# Side-chain swaps in a minibinder

The target was a nuclear transport factor 2 family protein from Gammaproteobacteria.

Target sequence: MQEKIPQQLALLYAKYVDDKEFDKMGAIMVDDVKMGSHGFGSNTLEEFKEQLKFLDTFSATMHLIGNQLGEWDGDNYSGETYCVASHIYEKDGVPHKMEMGIRYTDSISAVGDTYKYTERYLNVVWEQDLPLTMG

Starting binder: SKKEKDKKKFSAIFTVKKKGEEEPIKEVIENVKAKVLKKKVKELFKKYVDKNKDVSYVVRLSPDGKHFFGKEGKTAISRLFRIAIDNKIEQMAR

Co-folded model of the target and the binder:
Amino acid sequence: MQEKIPQQLALLYAKYVDDKEFDKMGAIMVDDVKMGSHGFGSNTLEEFKEQLKFLDTFSATMHLIGNQLGEWDGDNYSGETYCVASHIYEKDGVPHKMEMGIRYTDSISAVGDTYKYTERYLNVVWEQDLPLTMG
Amino acid sequence: SKKEKDKKKFSAIFTVKKKGEEEPIKEVIENVKAKVLKKKVKELFKKYVDKNKDVSYVVRLSPDGKHFFGKEGKTAISRLFRIAIDNKIEQMAR
Repeated sequence: MQEKIPQQLALLYAKYVDDKEFDKMGAIMVDDVKMGSHGFGSNTLEEFKEQLKFLDTFSATMHLIGNQLGEWDGDNYSGETYCVASHIYEKDGVPHKMEMGIRYTDSISAVGDTYKYTERYLNVVWEQDLPLTMG
Repeated sequence: SKKEKDKKKFSAIFTVKKKGEEEPIKEVIENVKAKVLKKKVKELFKKYVDKNKDVSYVVRLSPDGKHFFGKEGKTAISRLFRIAIDNKIEQMAR
């Protein structure tokens, strides 16, 4: 049960982002969740949900969750989750895919009868933006 | 039409804050065509964001110079965020 939690939360995160259901993040994140990358990040769930709205300008996104390794110390988890995040948009009438190779650093803790992210730090490994051929 | 699209004017407010600094830097772009706005926003990212590790930035856009809306971004997602801004500028210009 506990060993499946990190994968379940990562899959729900990807689903909520890709379906643009940002209002559901409270089910998997604490109110004071720290979401970040080098330096500044969001310090609350509400801040993070507001930041996610920039994704509204993409016609589709897909966060493909992959490798995951980590450890539990009691009810606290620390680990990494690999993700390839694809973002579809149009550039001068031509469909494009902007893709990011990501290693998330994740912290998860027990909250009542459930588990939620307390921190997720984004480390970008690579980026690529290419046209999608249509015909 | 392309000619009608080129007559629309837009404004933007670009704000950037470096880690450890209390006061943000603010740059205002007023009353420019969409293509020029995208170019100027790209120049501001190059100046303040693209090679700076620990910055936070906000770009607010306006189709009328009076009502502004925008989102905060981070250095690590700066390319994705700039694409989102370009998309929004194109949406406003349609």

All structures and effects on binding described here were predicted by computer, not measured.

## The binder's rim

With D54F+E72D in the binder, predicted affinity fell. Both positions lay in loops, D54 grazing the target's H38 and G39, and E72 its Q51. The mutant could not be placed reliably, which such faint contacts did not explain. The starting binder remained the parent sequence.

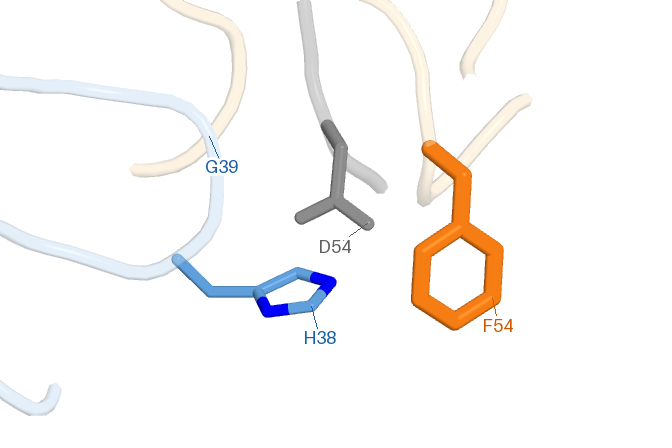
Binder swap D54F near target H38 and G39, with the old side chain gray, the new one orange and target residues blue. Only one of the repeated predictions is pictured each time, with dashes for its possible hydrogen bonds; some don't hold up in repeat predictions, and the text doesn't count them.

K17I+N87W was predicted to be deleterious and was dropped. K17, in strand 1, had only brushed target F40, but N87, in helix 3, had hydrogen-bonded to the backbone of target T57 and rested against T57 and Y89. The mutant's pose was uncertain, perhaps because a bulky indole could not stand in for the small amide.

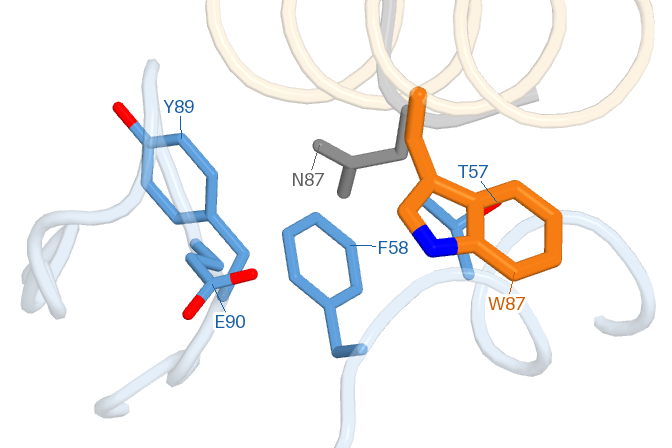
N87W with target T57, F58, Y89 and E90.

D54S+S56L was predicted to be neutral, so the parent sequence stayed. S54 lacked the aspartate's faint contacts, and L56, in strand 3, lost the serine's packing on target F40. The binder shifted: its K53, K74 and R79 left target H38, F40 and M98, while its F68 met target F54, F69 met Q51, and K71 formed a backbone hydrogen bond with G39. Gains and losses may have cancelled.

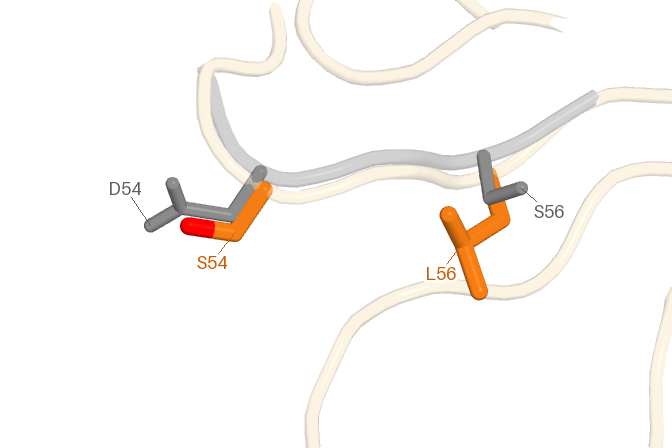
D54S+S56L, with the old binder laid onto the new pose and no target residue close enough to draw.

S56E+K88Q left predicted affinity about level and was not kept. Position 56 again lost target F40, while Q88, in helix 3, settled against target T57, which the lysine had only skimmed. The serine's contact appeared dispensable.

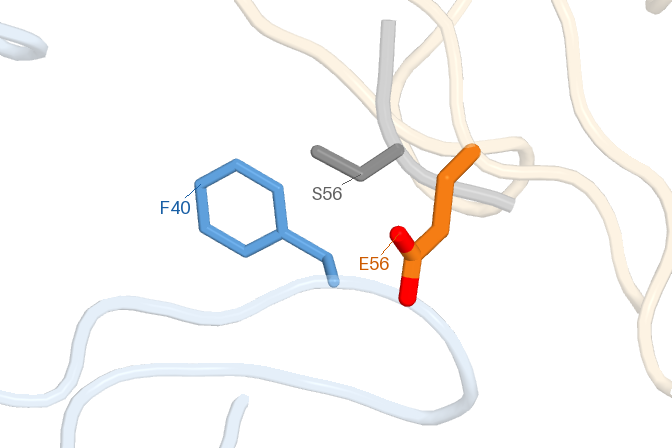
S56E with target F40.

## Helix 3 and strand 4

Predicted affinity fell sharply with K19M+L80H, which was discarded. Loop residue K19 had lain lightly against target G39 and F40, whereas L80, in helix 3, had nestled among target F54, F58, H87, M98 and M100. No dependable pose remained. Burying a polar imidazole in that largely hydrophobic pocket was the likelier cause.

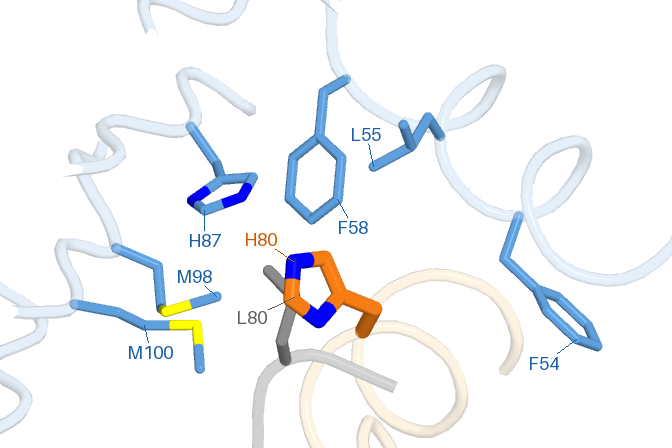
L80H among target F54, L55, F58, H87, M98 and M100.

The predicted effect of F10L+K71E was positive, and this mutant became the parent sequence. Position 10, in strand 1, had no consistent target contact before or after. Position 71, in strand 4, lay against target F54 with either charge, and binder R79 lost its packing on target M98. These contacts did not account for the gain.

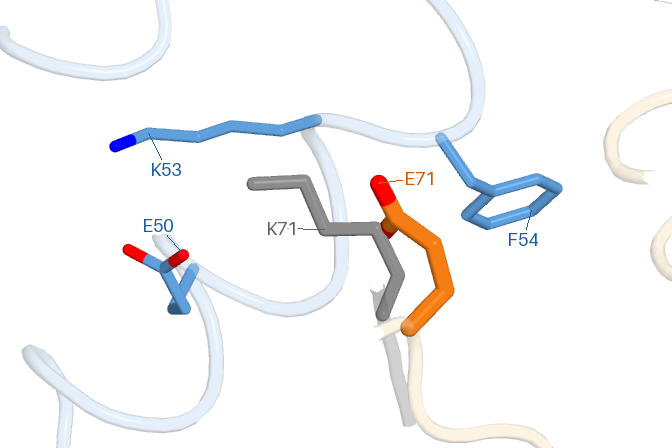
K71E with target E50, K53 and F54.

K19L+L80F+A84Y had a strongly negative predicted effect and was set aside. In the new parent sequence, K19 touched target F40, L80 filled its pocket, and A84, a helical turn along, sat against target F54 and F58. The mutant had no well-defined placement, possibly because the added rings crowded a face fitted to smaller side chains.

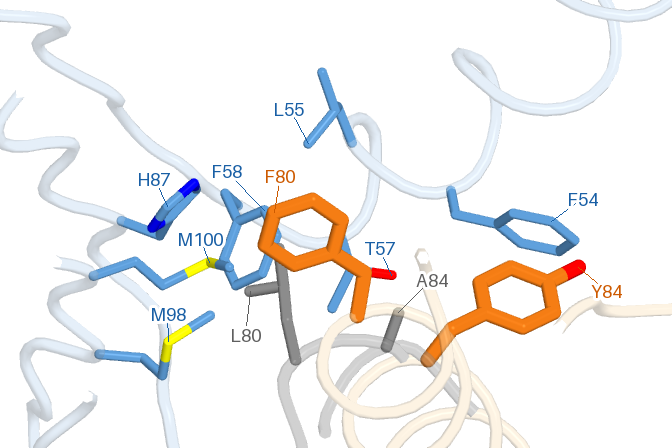
L80F+A84Y with target F54, L55, T57, F58, H87, M98 and M100.

For I77F+R79Y+F81L, all in helix 3, predicted affinity dropped steeply, leaving the parent sequence in place. I77 had contacted target F54 and L122, R79 had formed a salt bridge with E127, and F81 had leaned on F54. The docking became uncertain. Tyrosine could not supply the arginine's charge, though the reshaped hydrophobic surface may have mattered as much.

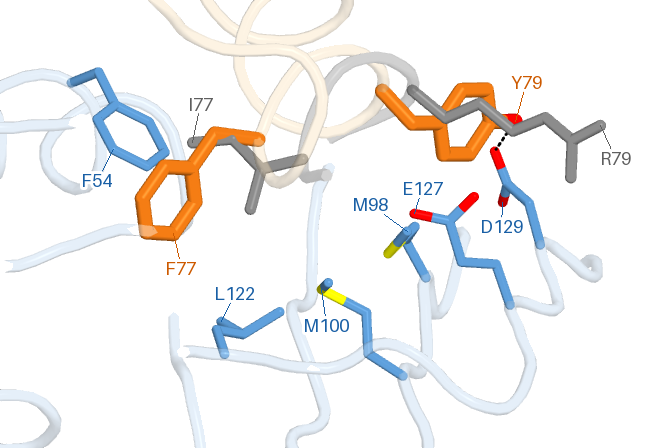
I77F+R79Y with target F54, M98, M100, L122, E127 and D129.

L80F+A84L+K88H was predicted to be highly deleterious and went no further. These residues had run along one face of helix 3, from the L80 pocket past target F54 and F58 to T57. With no trustworthy pose to inspect, crowding from enlarging both 80 and 84 was again a plausible explanation.

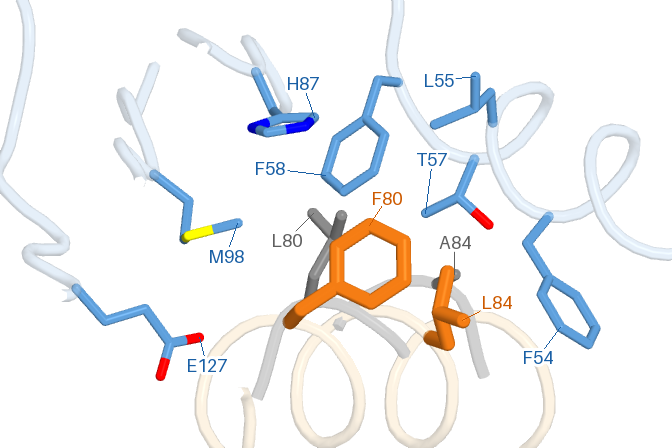
L80F+A84L with target F54, L55, T57, F58, H87, M98 and E127.

S11D+E71K lowered predicted affinity, so E71 was retained. Position 11, in strand 1, made no lasting target contact as either residue. The restored K71 traded packing on target F54 for a salt bridge with E50, and binder R79 regained target M98. These attractive-looking contacts did not explain the decline, showing that an added salt bridge need not mean a better design.

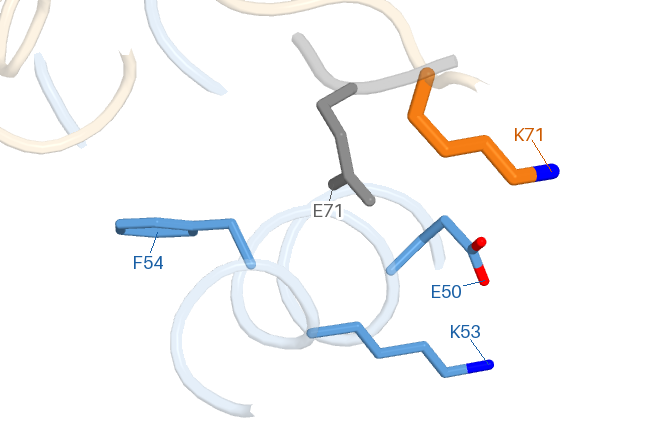
E71K with target E50, K53 and F54.

## The target's pocket around F58 and M98

A76M+L80W+F81L brought a large fall in predicted affinity and was rejected. A76, in helix 3, had just reached target M100, L122, V124 and E127, while L80 and F81 had shared target F54. The mutant could not be positioned with confidence. Tryptophan may have overfilled the pocket, although the other swaps could have contributed.

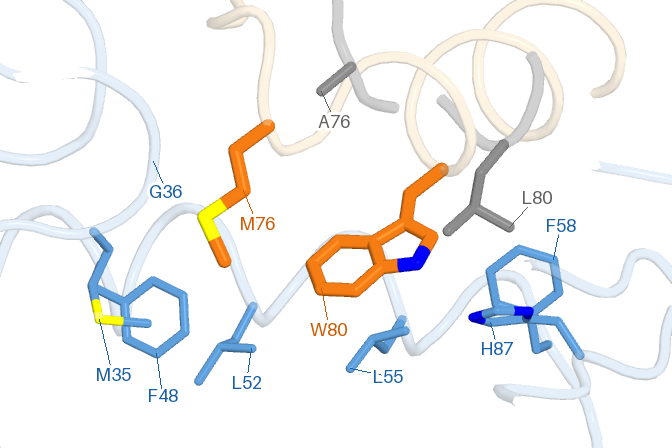
A76M+L80W with target M35, G36, F48, L52, L55, F58 and H87.

The predicted effect of R79Y+L80V+F81L was strongly negative, and the parent sequence stood. The swaps removed the charge paired with target E127 and shrank both side chains that had met target F54, leaving the pose unresolved. Valine, shorter than leucine and less suited to helices, may have underfilled the pocket.

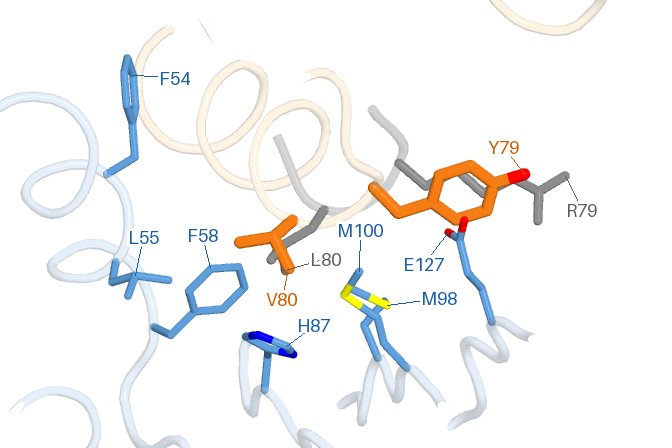
R79Y+L80V with target F54, L55, F58, H87, M98, M100 and E127.

With A76G+L80W+I83E, predicted affinity fell far below that of the parent sequence, which was kept. I83, in helix 3, had lain against target F58, Y89 and M98, a poor setting for a carboxylate. Glycine could also have loosened the helix, and tryptophan crowded the L80 pocket. No reliable complex emerged to separate these possibilities.

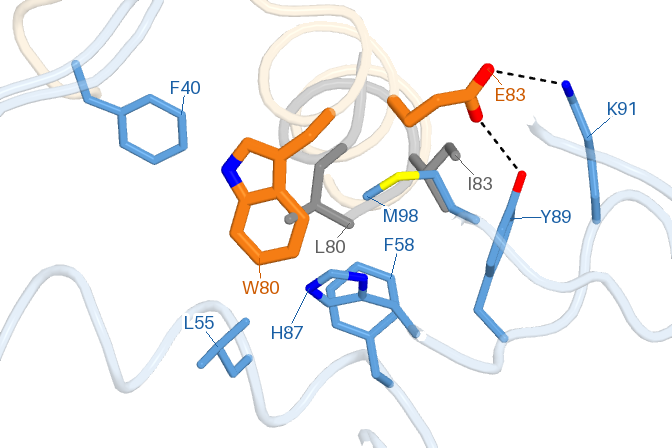
L80W+I83E with target F40, L55, F58, H87, Y89, K91 and M98.

## Strand 4 and its surroundings

I13T+K39E+E71K raised predicted affinity greatly, and the mutant became the parent sequence. Positions 13, in strand 1, and 39, in helix 2, had no stable target contacts before or after. The binder shifted, and position 71 left target F54 to lie against G39 and F40, with a backbone hydrogen bond to G39. Binder H67 gained target E50, and F68 gained F54 and T57, while I77 left F54.

Strand 4 thus engaged more broadly, which may underlie the gain. Since E71K had also been part of a mutant with lower predicted affinity, the lysine alone could not be credited. The other swaps may have acted indirectly, through the binder's fold.

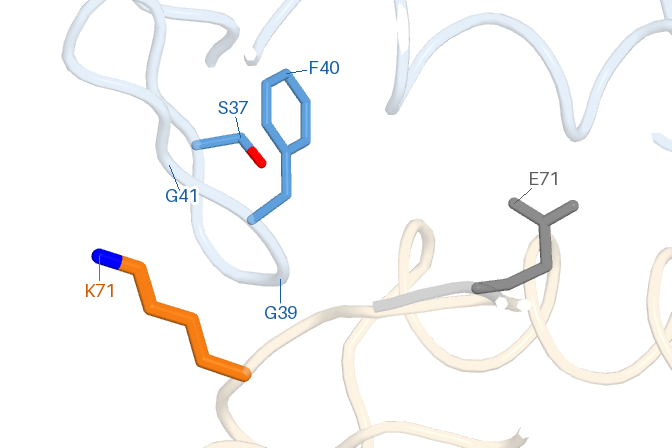
E71K with target S37, G39, F40 and G41, the old binder laid onto the new pose.

Y57D+I83V was predicted to be strongly deleterious and was not adopted. Y57, in strand 3, had grazed target G39, which the aspartate did not. The shorter V83 kept target F58 and Y89 but lost M98. Binder F69 and I77 gained target F40, and N87 a hydrogen bond to T57. However, binder F68 left target T57, and the backbone hydrogen bonds joining F69 to target Q51 and K71 to G39 disappeared, suggesting that strand 4 had been unseated.

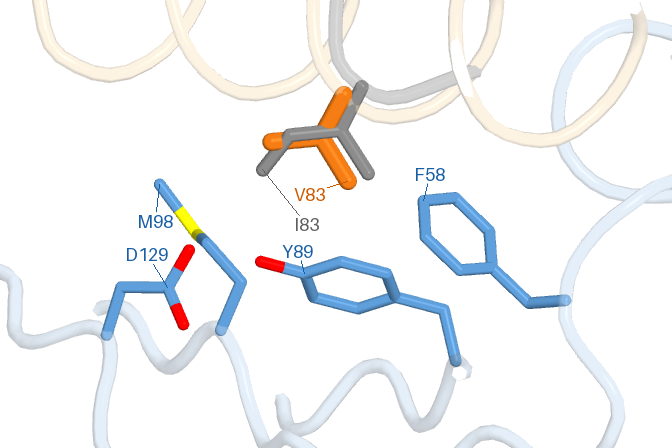
I83V with target F58, Y89, M98 and D129.

Predicted affinity fell heavily with F69N+A84Y+R94K, so the parent sequence was unchanged. F69, in strand 4, had rested on target E50 and Q51 and made a backbone hydrogen bond to Q51, but the smaller asparagine held no steady contact. Y84 kept target F54 and exchanged F58 for T57, while terminal K94 lost the arginine's slight touch with E90. Binder I77 gained target F40, yet H67, F68 and K71 lost their packing on target E50, T57 and F40, respectively. Strand 4 again seemed to have loosened.

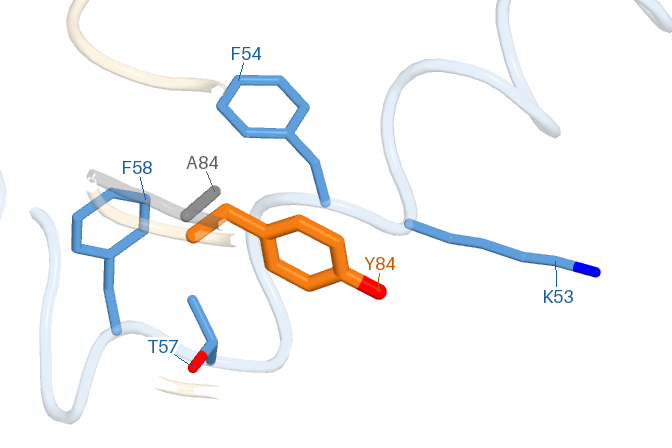
A84Y with target K53, F54, T57 and F58.

## The whole interface

The best design carried F10L+I13T+K39E, with position 71 back at lysine. Its modelled interface was confident and its predicted affinity far above the start, although none of the changed residues held a steady target contact.

Final binder: SKKEKDKKKLSATFTVKKKGEEEPIKEVIENVKAKVLKEKVKELFKKYVDKNKDVSYVVRLSPDGKHFFGKEGKTAISRLFRIAIDNKIEQMAR

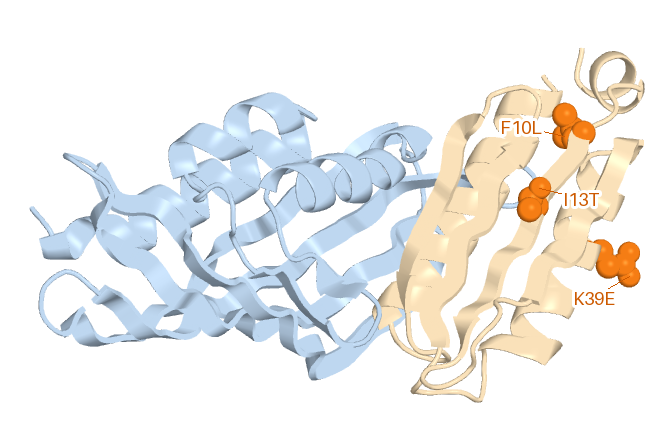
The final complex, with the target pale blue, the binder pale orange and side chains differing from the start as orange spheres.

The predictions favored a closely fitted hydrophobic face on helix 3: leucine at 80 against target F54, F58, H87 and M98, isoleucine at 83 against F58, Y89 and M98, and a small alanine at 84 against F54 and F58. Binder A76, I77 and F81 extended this face toward target V124, L122 and F40. At its edges, the favored design paired R79 with target E127 and used the amides of N87 and Q91 to hydrogen-bond to the T57 backbone.

They also favored strand 4 lying along the target, with aromatic F68 on target F54 and T57, F69 on E50 and Q51, and K71's backbone bonded to G39. Polar contacts flanked these, linking binder K66 to target D56, H67 to E50, and E72 and T75 to H38.

The predictions argued against larger, smaller or polar replacements at 80, extra bulk at 84 or 87, shortening or charging 83, and losing the charge at 79 or the ring at 69 or 81. Because every mutant combined swaps, these preferences remain inferences.